# Nanobody substitutions at the surface of a PadR family regulator

The target was a PadR family transcriptional regulator from Actinomycetota, possibly a single domain of the protein. Its site was mostly helical, with acidic side chains beside a hydrophobic patch and a more basic edge.

Target sequence: MMHEHSETSTRCGGRRGALTEPLILAALQRTEAHGYDLRTAVTEMTGGATAVDAGGLYRTLRRLEEDGFVTSEWKEAESGPQRRDYCITPEGRELADDWAQHLRRRSELLSLVAGLLESGEPEASEAEDGR

Starting nanobody (VHH, 123 residues): QVQLQESGGGLVQAGGSLRLTCALSERTFSIETMGWFRQPPGKEREFVASLRLLSGRTHYTDSVKGRFTISRDNAENTLYLQMNSLKTEDTAVYYCAADDGLSLRRPGQYTYWGQGTQVTVSS

The two are predicted to dock like this:
């Protein structure tokens, strides 16, 4: 089954490793429901290390809402367009925990492999470099 | 390459039970979620149940809660769907699916699919 390329215009091959979903969940865990720009919040949380395009963000939020991981409601605005406020649900918090566990395991595996490549031995002590 | 193969379908009377089995030919470290979908006659494929492999968390569509149980045998790379108190509405082709994502409720989100096994519930 072919997957649509929903990453930014320069990243056709990286869609399975995208962090959009866990970053949205992390942002919603940290603050009460907000109508402010989640894209900005994600960027600030990562210090700009990742970029999430608006299309990918909205598609992910809609899927999360449809599946019961987040809720939203429209808020009246004095001027300008209505805004949606998003809140994480209890099931969404469980999903966030599972994401954290998954990401920890992936990080440990990546660190192991990097160490094997660097040393040719089972020692991985390069983390002390540069301090 | 990951391949999925379902078995255990068949004809059963309403109120009866069936156990579906999905054999995963080869585990990759990237598979995080396995699930069951079904396609009723003349309808689109719909979500039935999922299991997150690392946490063990399960999710079920409302119409099967309390009647169906998804489970896994880690040693055998096998996913099961125990279906109890079957209803005629449960008649469908049942598909096993797998993916490396965690929040998967839709067919389009799953990368690997089996060929399907027919379940027919007669009244």
């Amino acid at each position: 089954m072919m997957h649509e390329h929903s990453e930014t215009s320069t990243r056709c091959g990286g869609r399975r490793g995208a962090l959009t979903e866990p970053l949205i969940l992390a942002a919603l865990q940290r603050t009460e429901a907000h109508g402010y720009d989640l894209r900005t919040a994600v960027t600030e949380m990562t210090g700009g290390a990742t970029a999430v395009d608006a299309g990918g963000l909205y598609r992910t939020l809609r899927r999360l809402e449809e599946d019961g991981f987040v809720t939203s409601e429209w808020k009246e605005a004095e001027s300008g367009p209505q805004r949606r406020d998003y809140c994480i649900t209890p099931e969404g918090r469980e999903l966030a925990d599972d994401w954290a566990q998954h990401l920890r395991r992936r990080s440990e595996l990546l660190s192991l492999v990097a160490g094997l490549l660097e040393s040719g031995e089972p020692e991985a002590s390069e983390a002390e470099d540069g301090r | 390459q990951v391949q999925l193969q379902e078995s255990g379908g068949g004809l059963v009377q309403a109120g009866g039970s069936l156990r579906l089995t999905c054999a995963l030919s080869e585990r990759t470290f990237s598979i995080e979620t396995m699930g069951w979908f079904r396609q009723p006659p003349g309808k689109e494929r719909e979500f039935v149940a999922s299991l997150r492999l690392l946490s063990g968390r399960t999710h079920y569509t409302d119409s099967v809660k309390g009647r169906f149980t998804i489970s896994r045998d880690n040693a055998e790379n096998t996913l099961y769907l125990q279906m109890n108190s079957l209803k005629t509405e449960d008649t469908a082709v049942y598909y096993c699916a797998a993916d490396d994502g965690l929040s998967l409720r839709r067919p389009g989100q799953y990368t690997y699919w089996g060929q399907g096994t027919q379940v027919t519930v007669s009244s």

Residues were numbered sequentially along each chain, without an antibody numbering scheme. All structures and binding outcomes were computed rather than measured. Each variant was built on the running best and compared with it.

## CDR2 at target D98

The first substitution, S55G, removed a serine that hydrogen-bonded to target D98. In the predictions, it was a setback. No reliable pose emerged, possibly because glycine both lost that bond and made the loop more flexible.

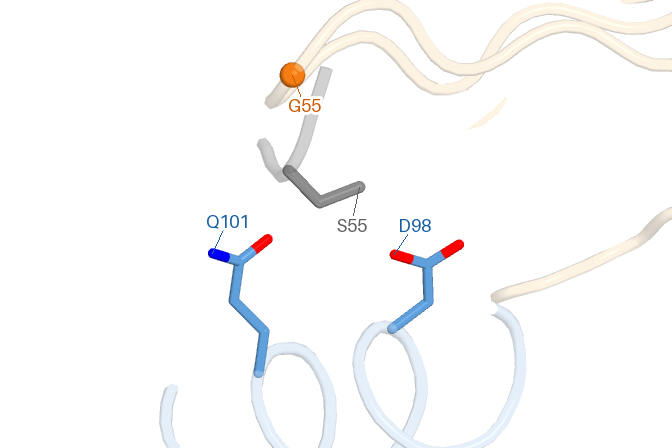
S55G near target D98 and Q101, with the old side chain gray, the new one orange and target residues blue. In every panel, a dashed line is a polar contact in that particular model; the discussion ignores those that don't recur across predictions.

S55N/G108I replaced the same serine and a CDR3 glycine with no stable target contact. The modelled complex was about as tight as before, so the starting design was retained. N55 hydrogen-bonded to target D98 and Q101, while I108 found no partner and binder S103 lost its bond to target E21. Asparagine probably took over serine's role as a hydrogen-bond donor.

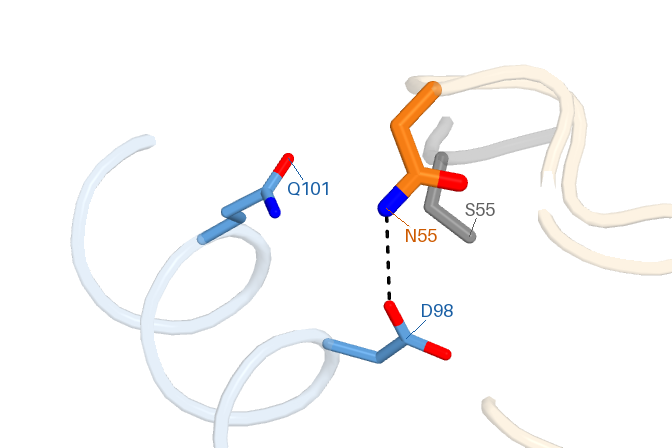
S55N with target D98 and Q101.

## CDR3 near target F69

S103F replaced a serine that hydrogen-bonded to target E21 and lay against F69 and L95. Predicted affinity went down. The variant could not be placed with confidence, which suggested that the ring was too bulky for this position.

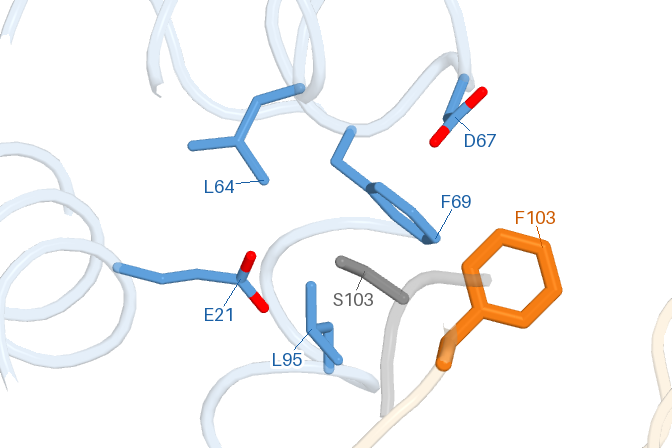
S103F among target E21, L64, D67, F69 and L95.

The binder was next altered by L104Y, at a leucine with no consistent target contact. Its modelled grip tightened, and this variant became the running best. Y104 rested against target D67 and F69, and the binder shifted, drawing its S103 away from target E21 and L95. Tyrosine may have suited this mixed surface by offering both an aromatic ring and a polar tip.

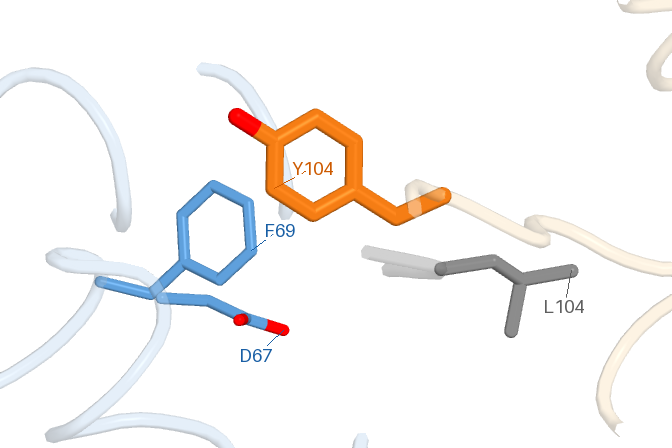
L104Y beside target D67 and F69.

## Both sides of the acidic surface

R57N/R105S removed two binder arginines: R57 formed salt bridges with target E94 and D98, and R105 lay against target D67. The result was probably a worse binder and was set aside. N57 hydrogen-bonded to target D98 and S105 to target D67, but the salt bridges were gone, and binder Y104 left D67. Losing positive charge over an acidic surface was a plausible cause, although neither substitution was tested alone.

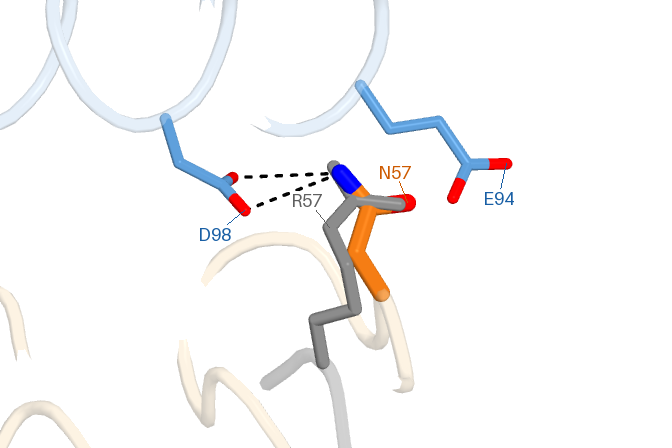
R57N with target E94 and D98.

Y104M exchanged the tyrosine covering target D67 and F69 for methionine. Computationally, this was a step backward. M104 still reached F69 but no longer D67, and the flexible chain may have fitted this surface less well than the ring.

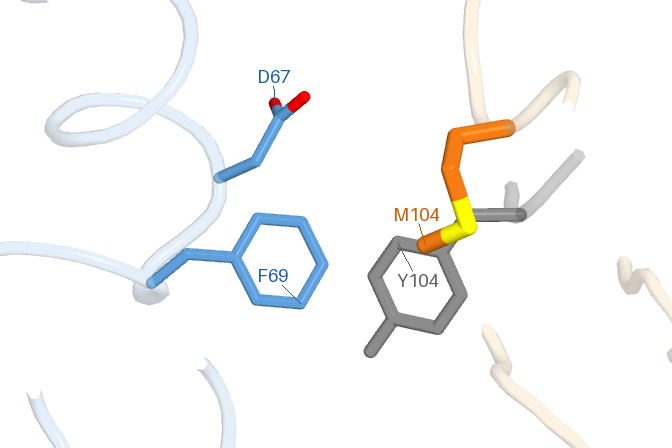
Y104M beside target D67 and F69.

## The rim of the interface

L54Y/Q109E changed a CDR2 leucine lying against target Q101 and a CDR3 glutamine without a stable contact. The complex was predicted to be tighter, and the pair joined L104Y in the running best. Y54 packed against target R105, while E109 lay against target H3 and made a backbone hydrogen bond to it, though its charge sat close to the like charge of target D67. Binder E32 regained a hydrogen bond to target H102, and binder F29 lost a backbone bond to target R105. Aromatic rings often pair well with arginine, but the gain could not be assigned to either substitution.

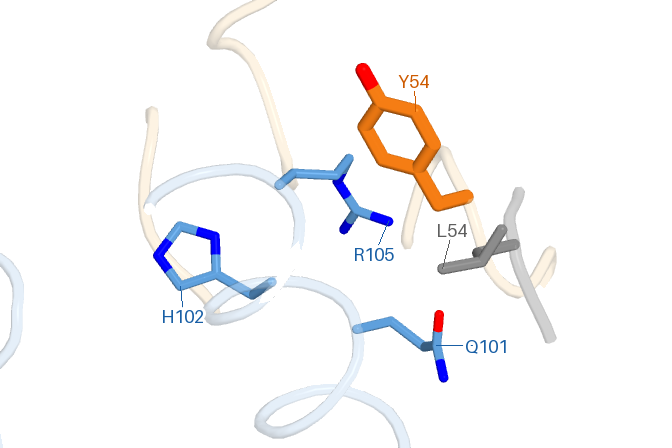
L54Y near target Q101, H102 and R105.

T111D placed an acid at a CDR3 threonine that had no lasting contact with the target. Predicted affinity fell sharply. No dependable pose was obtained, and the known contacts did not explain the loss. Extra negative charge near E109 may have disturbed the loop or its approach to the acidic site.

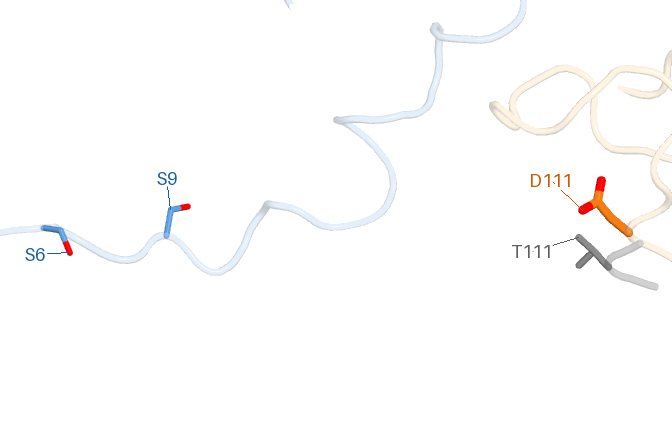
T111D near target S6 and S9.

## The tip and flanks of CDR3, with CDR1

Y104W/Y112F enlarged the ring on target D67 and F69 and removed the hydroxyl from a tyrosine outside the interface. The binder's computed grip loosened. W104 kept both contacts, F112 made none, and binder R105 gained a salt bridge to target D67. These contacts did not account for the decline, which could have come from either substitution.

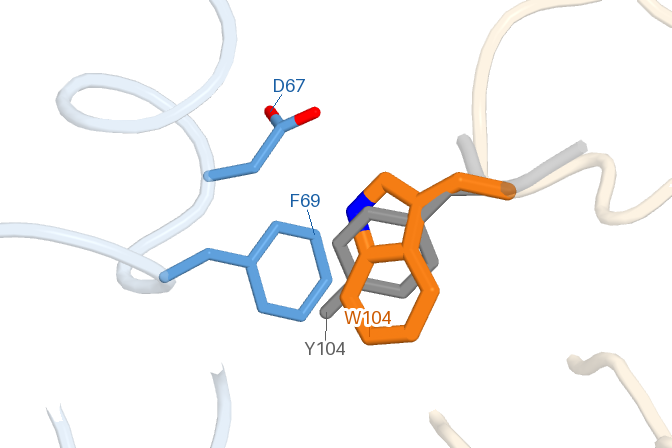
Y104W beside target D67 and F69.

F29P/T111V changed two residues that had no steady hold on the target in the running best. This was probably a neutral change, and it was not kept. Neither new residue engaged the target. The tolerance of valine suggested that the earlier loss at binder position 111 reflected aspartate's charge or shape more than a need for threonine.

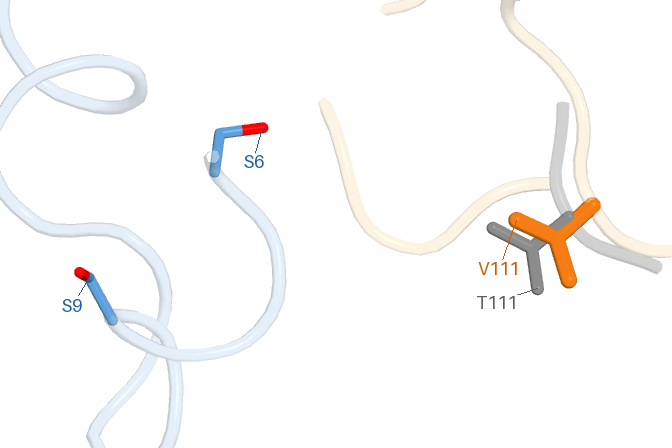
T111V near target S6 and S9.

S103N replaced a serine that by now only grazed target H3. The predicted outcome was a setback. N103 formed a hydrogen bond to target R63, and the binder shifted. Since phenylalanine had also fared poorly, this position appeared to prefer a small side chain, even over one offering a new bond.

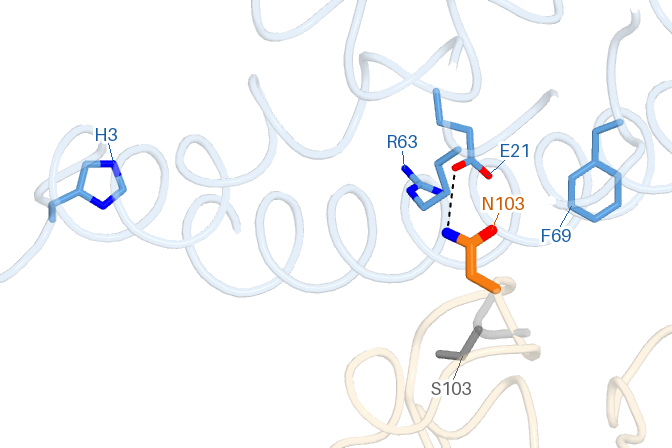
S103N among target H3, E21, R63 and F69.

Y104L restored the original leucine in place of the tyrosine on target D67 and F69. The modelled complex was about as tight as that of the running best, which kept its tyrosine. L104 made no stable contact, but binder S103 recovered its bond to target E21 and its packing on F69, and binder E109 moved away from target D67. These adjustments may have offset the lost ring, so tyrosine's advantage seemed to depend on the rest of the design.

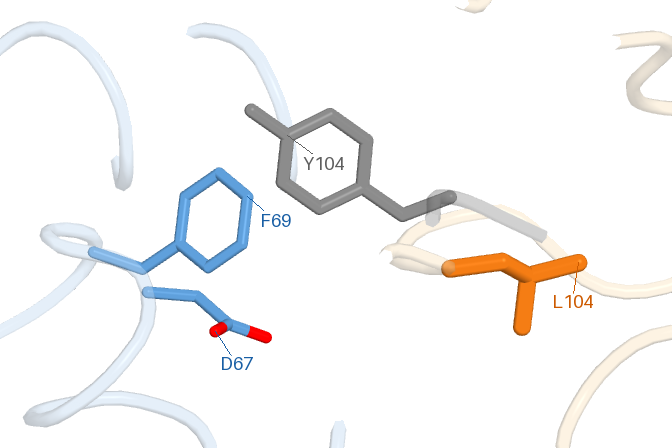
Y104L beside target D67 and F69.

F29D/D100T replaced the disengaged CDR1 phenylalanine and a CDR3 aspartate that only brushed target H102. Predicted affinity stayed about the same, and the pair was not adopted. D29 made no stable contact and T100 still only skimmed H102, consistent with both positions being peripheral.

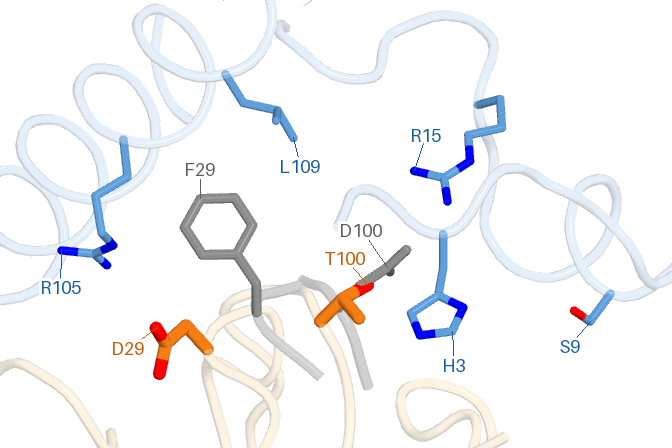
D100T and F29D, with target H3, S9, R15, R105 and L109.

The binder was then altered by D99T, at an aspartate in marginal contact with target H3. Its predicted hold weakened. T99 had no steady partner, and binder Y104 slipped off target D67, while binder R105 formed a salt bridge there. The aspartate may have helped to shape CDR3, since its own contact seemed too light to explain the loss.

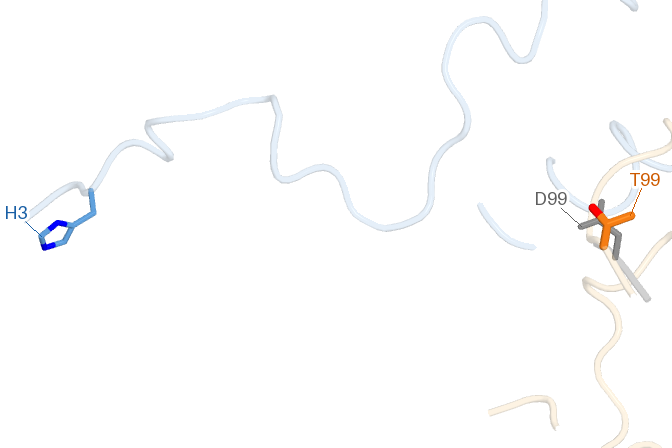
D99T near target H3.

G108S added a small side chain at a glycine that lightly touched target H3. The variant was expected to bind about as well as the running best and was not carried forward. S108 made no lasting contact. As with isoleucine earlier, a side chain here seemed to be tolerated without engaging the target.

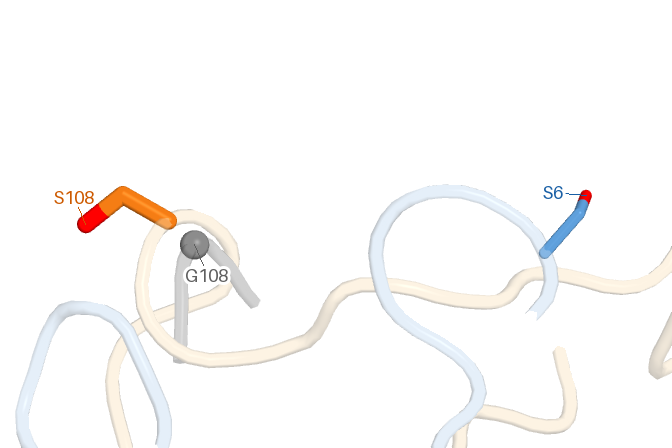
G108S near target S6.

## The best design and what the target favored

The best design carried L54Y/L104Y/Q109E. It was predicted to bind far better than the starting nanobody, although confidence in its modelled interface was moderate.

Final sequence: QVQLQESGGGLVQAGGSLRLTCALSERTFSIETMGWFRQPPGKEREFVASLRLYSGRTHYTDSVKGRFTISRDNAENTLYLQMNSLKTEDTAVYYCAADDGLSYRRPGEYTYWGQGTQVTVSS

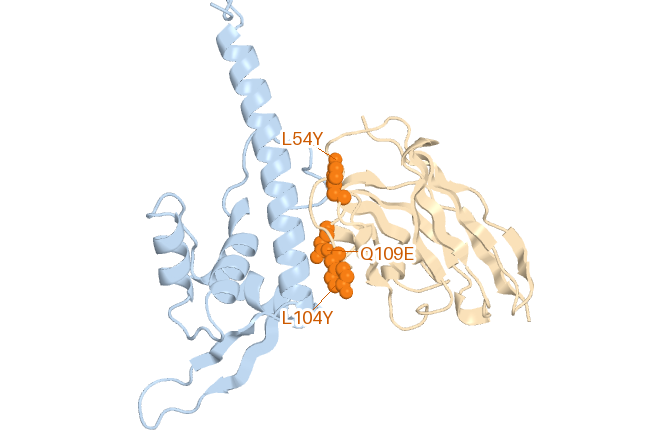
The final complex, with the target pale blue, the binder pale orange and the side chains that differ from the start as orange spheres.

The predictions favored a binder that met the target's acids with arginines and hydrogen-bond donors. Binder R52 and R57 formed salt bridges with target D98, R57 also with D97, and binder R106 with target E66 and D67. Binder position 55 favored a small donor to D98, either serine or, in a paired variant, asparagine. Between the acidic patches, binder L102 supplied hydrophobic packing against target L95, D98, W99 and H102. At the basic edge, binder E32 paired with target H102 and R105. Of these positions, 32, 52, 102 and 106 were never varied, so their roles rested on modelled contacts alone.

Tyrosine at binder position 104 suited target D67 and F69, although leucine did about as well once L54Y/Q109E was present. That pair, with a ring against target R105 and a contact to target H3, was favored as a unit. Binder positions 29, 100 and 108 appeared permissive.

The predictions argued against glycine at binder position 55, residues larger than serine at 103, methionine at 104, threonine at 99 and especially aspartate at 111. They also disfavored the pairs R57N/R105S and Y104W/Y112F.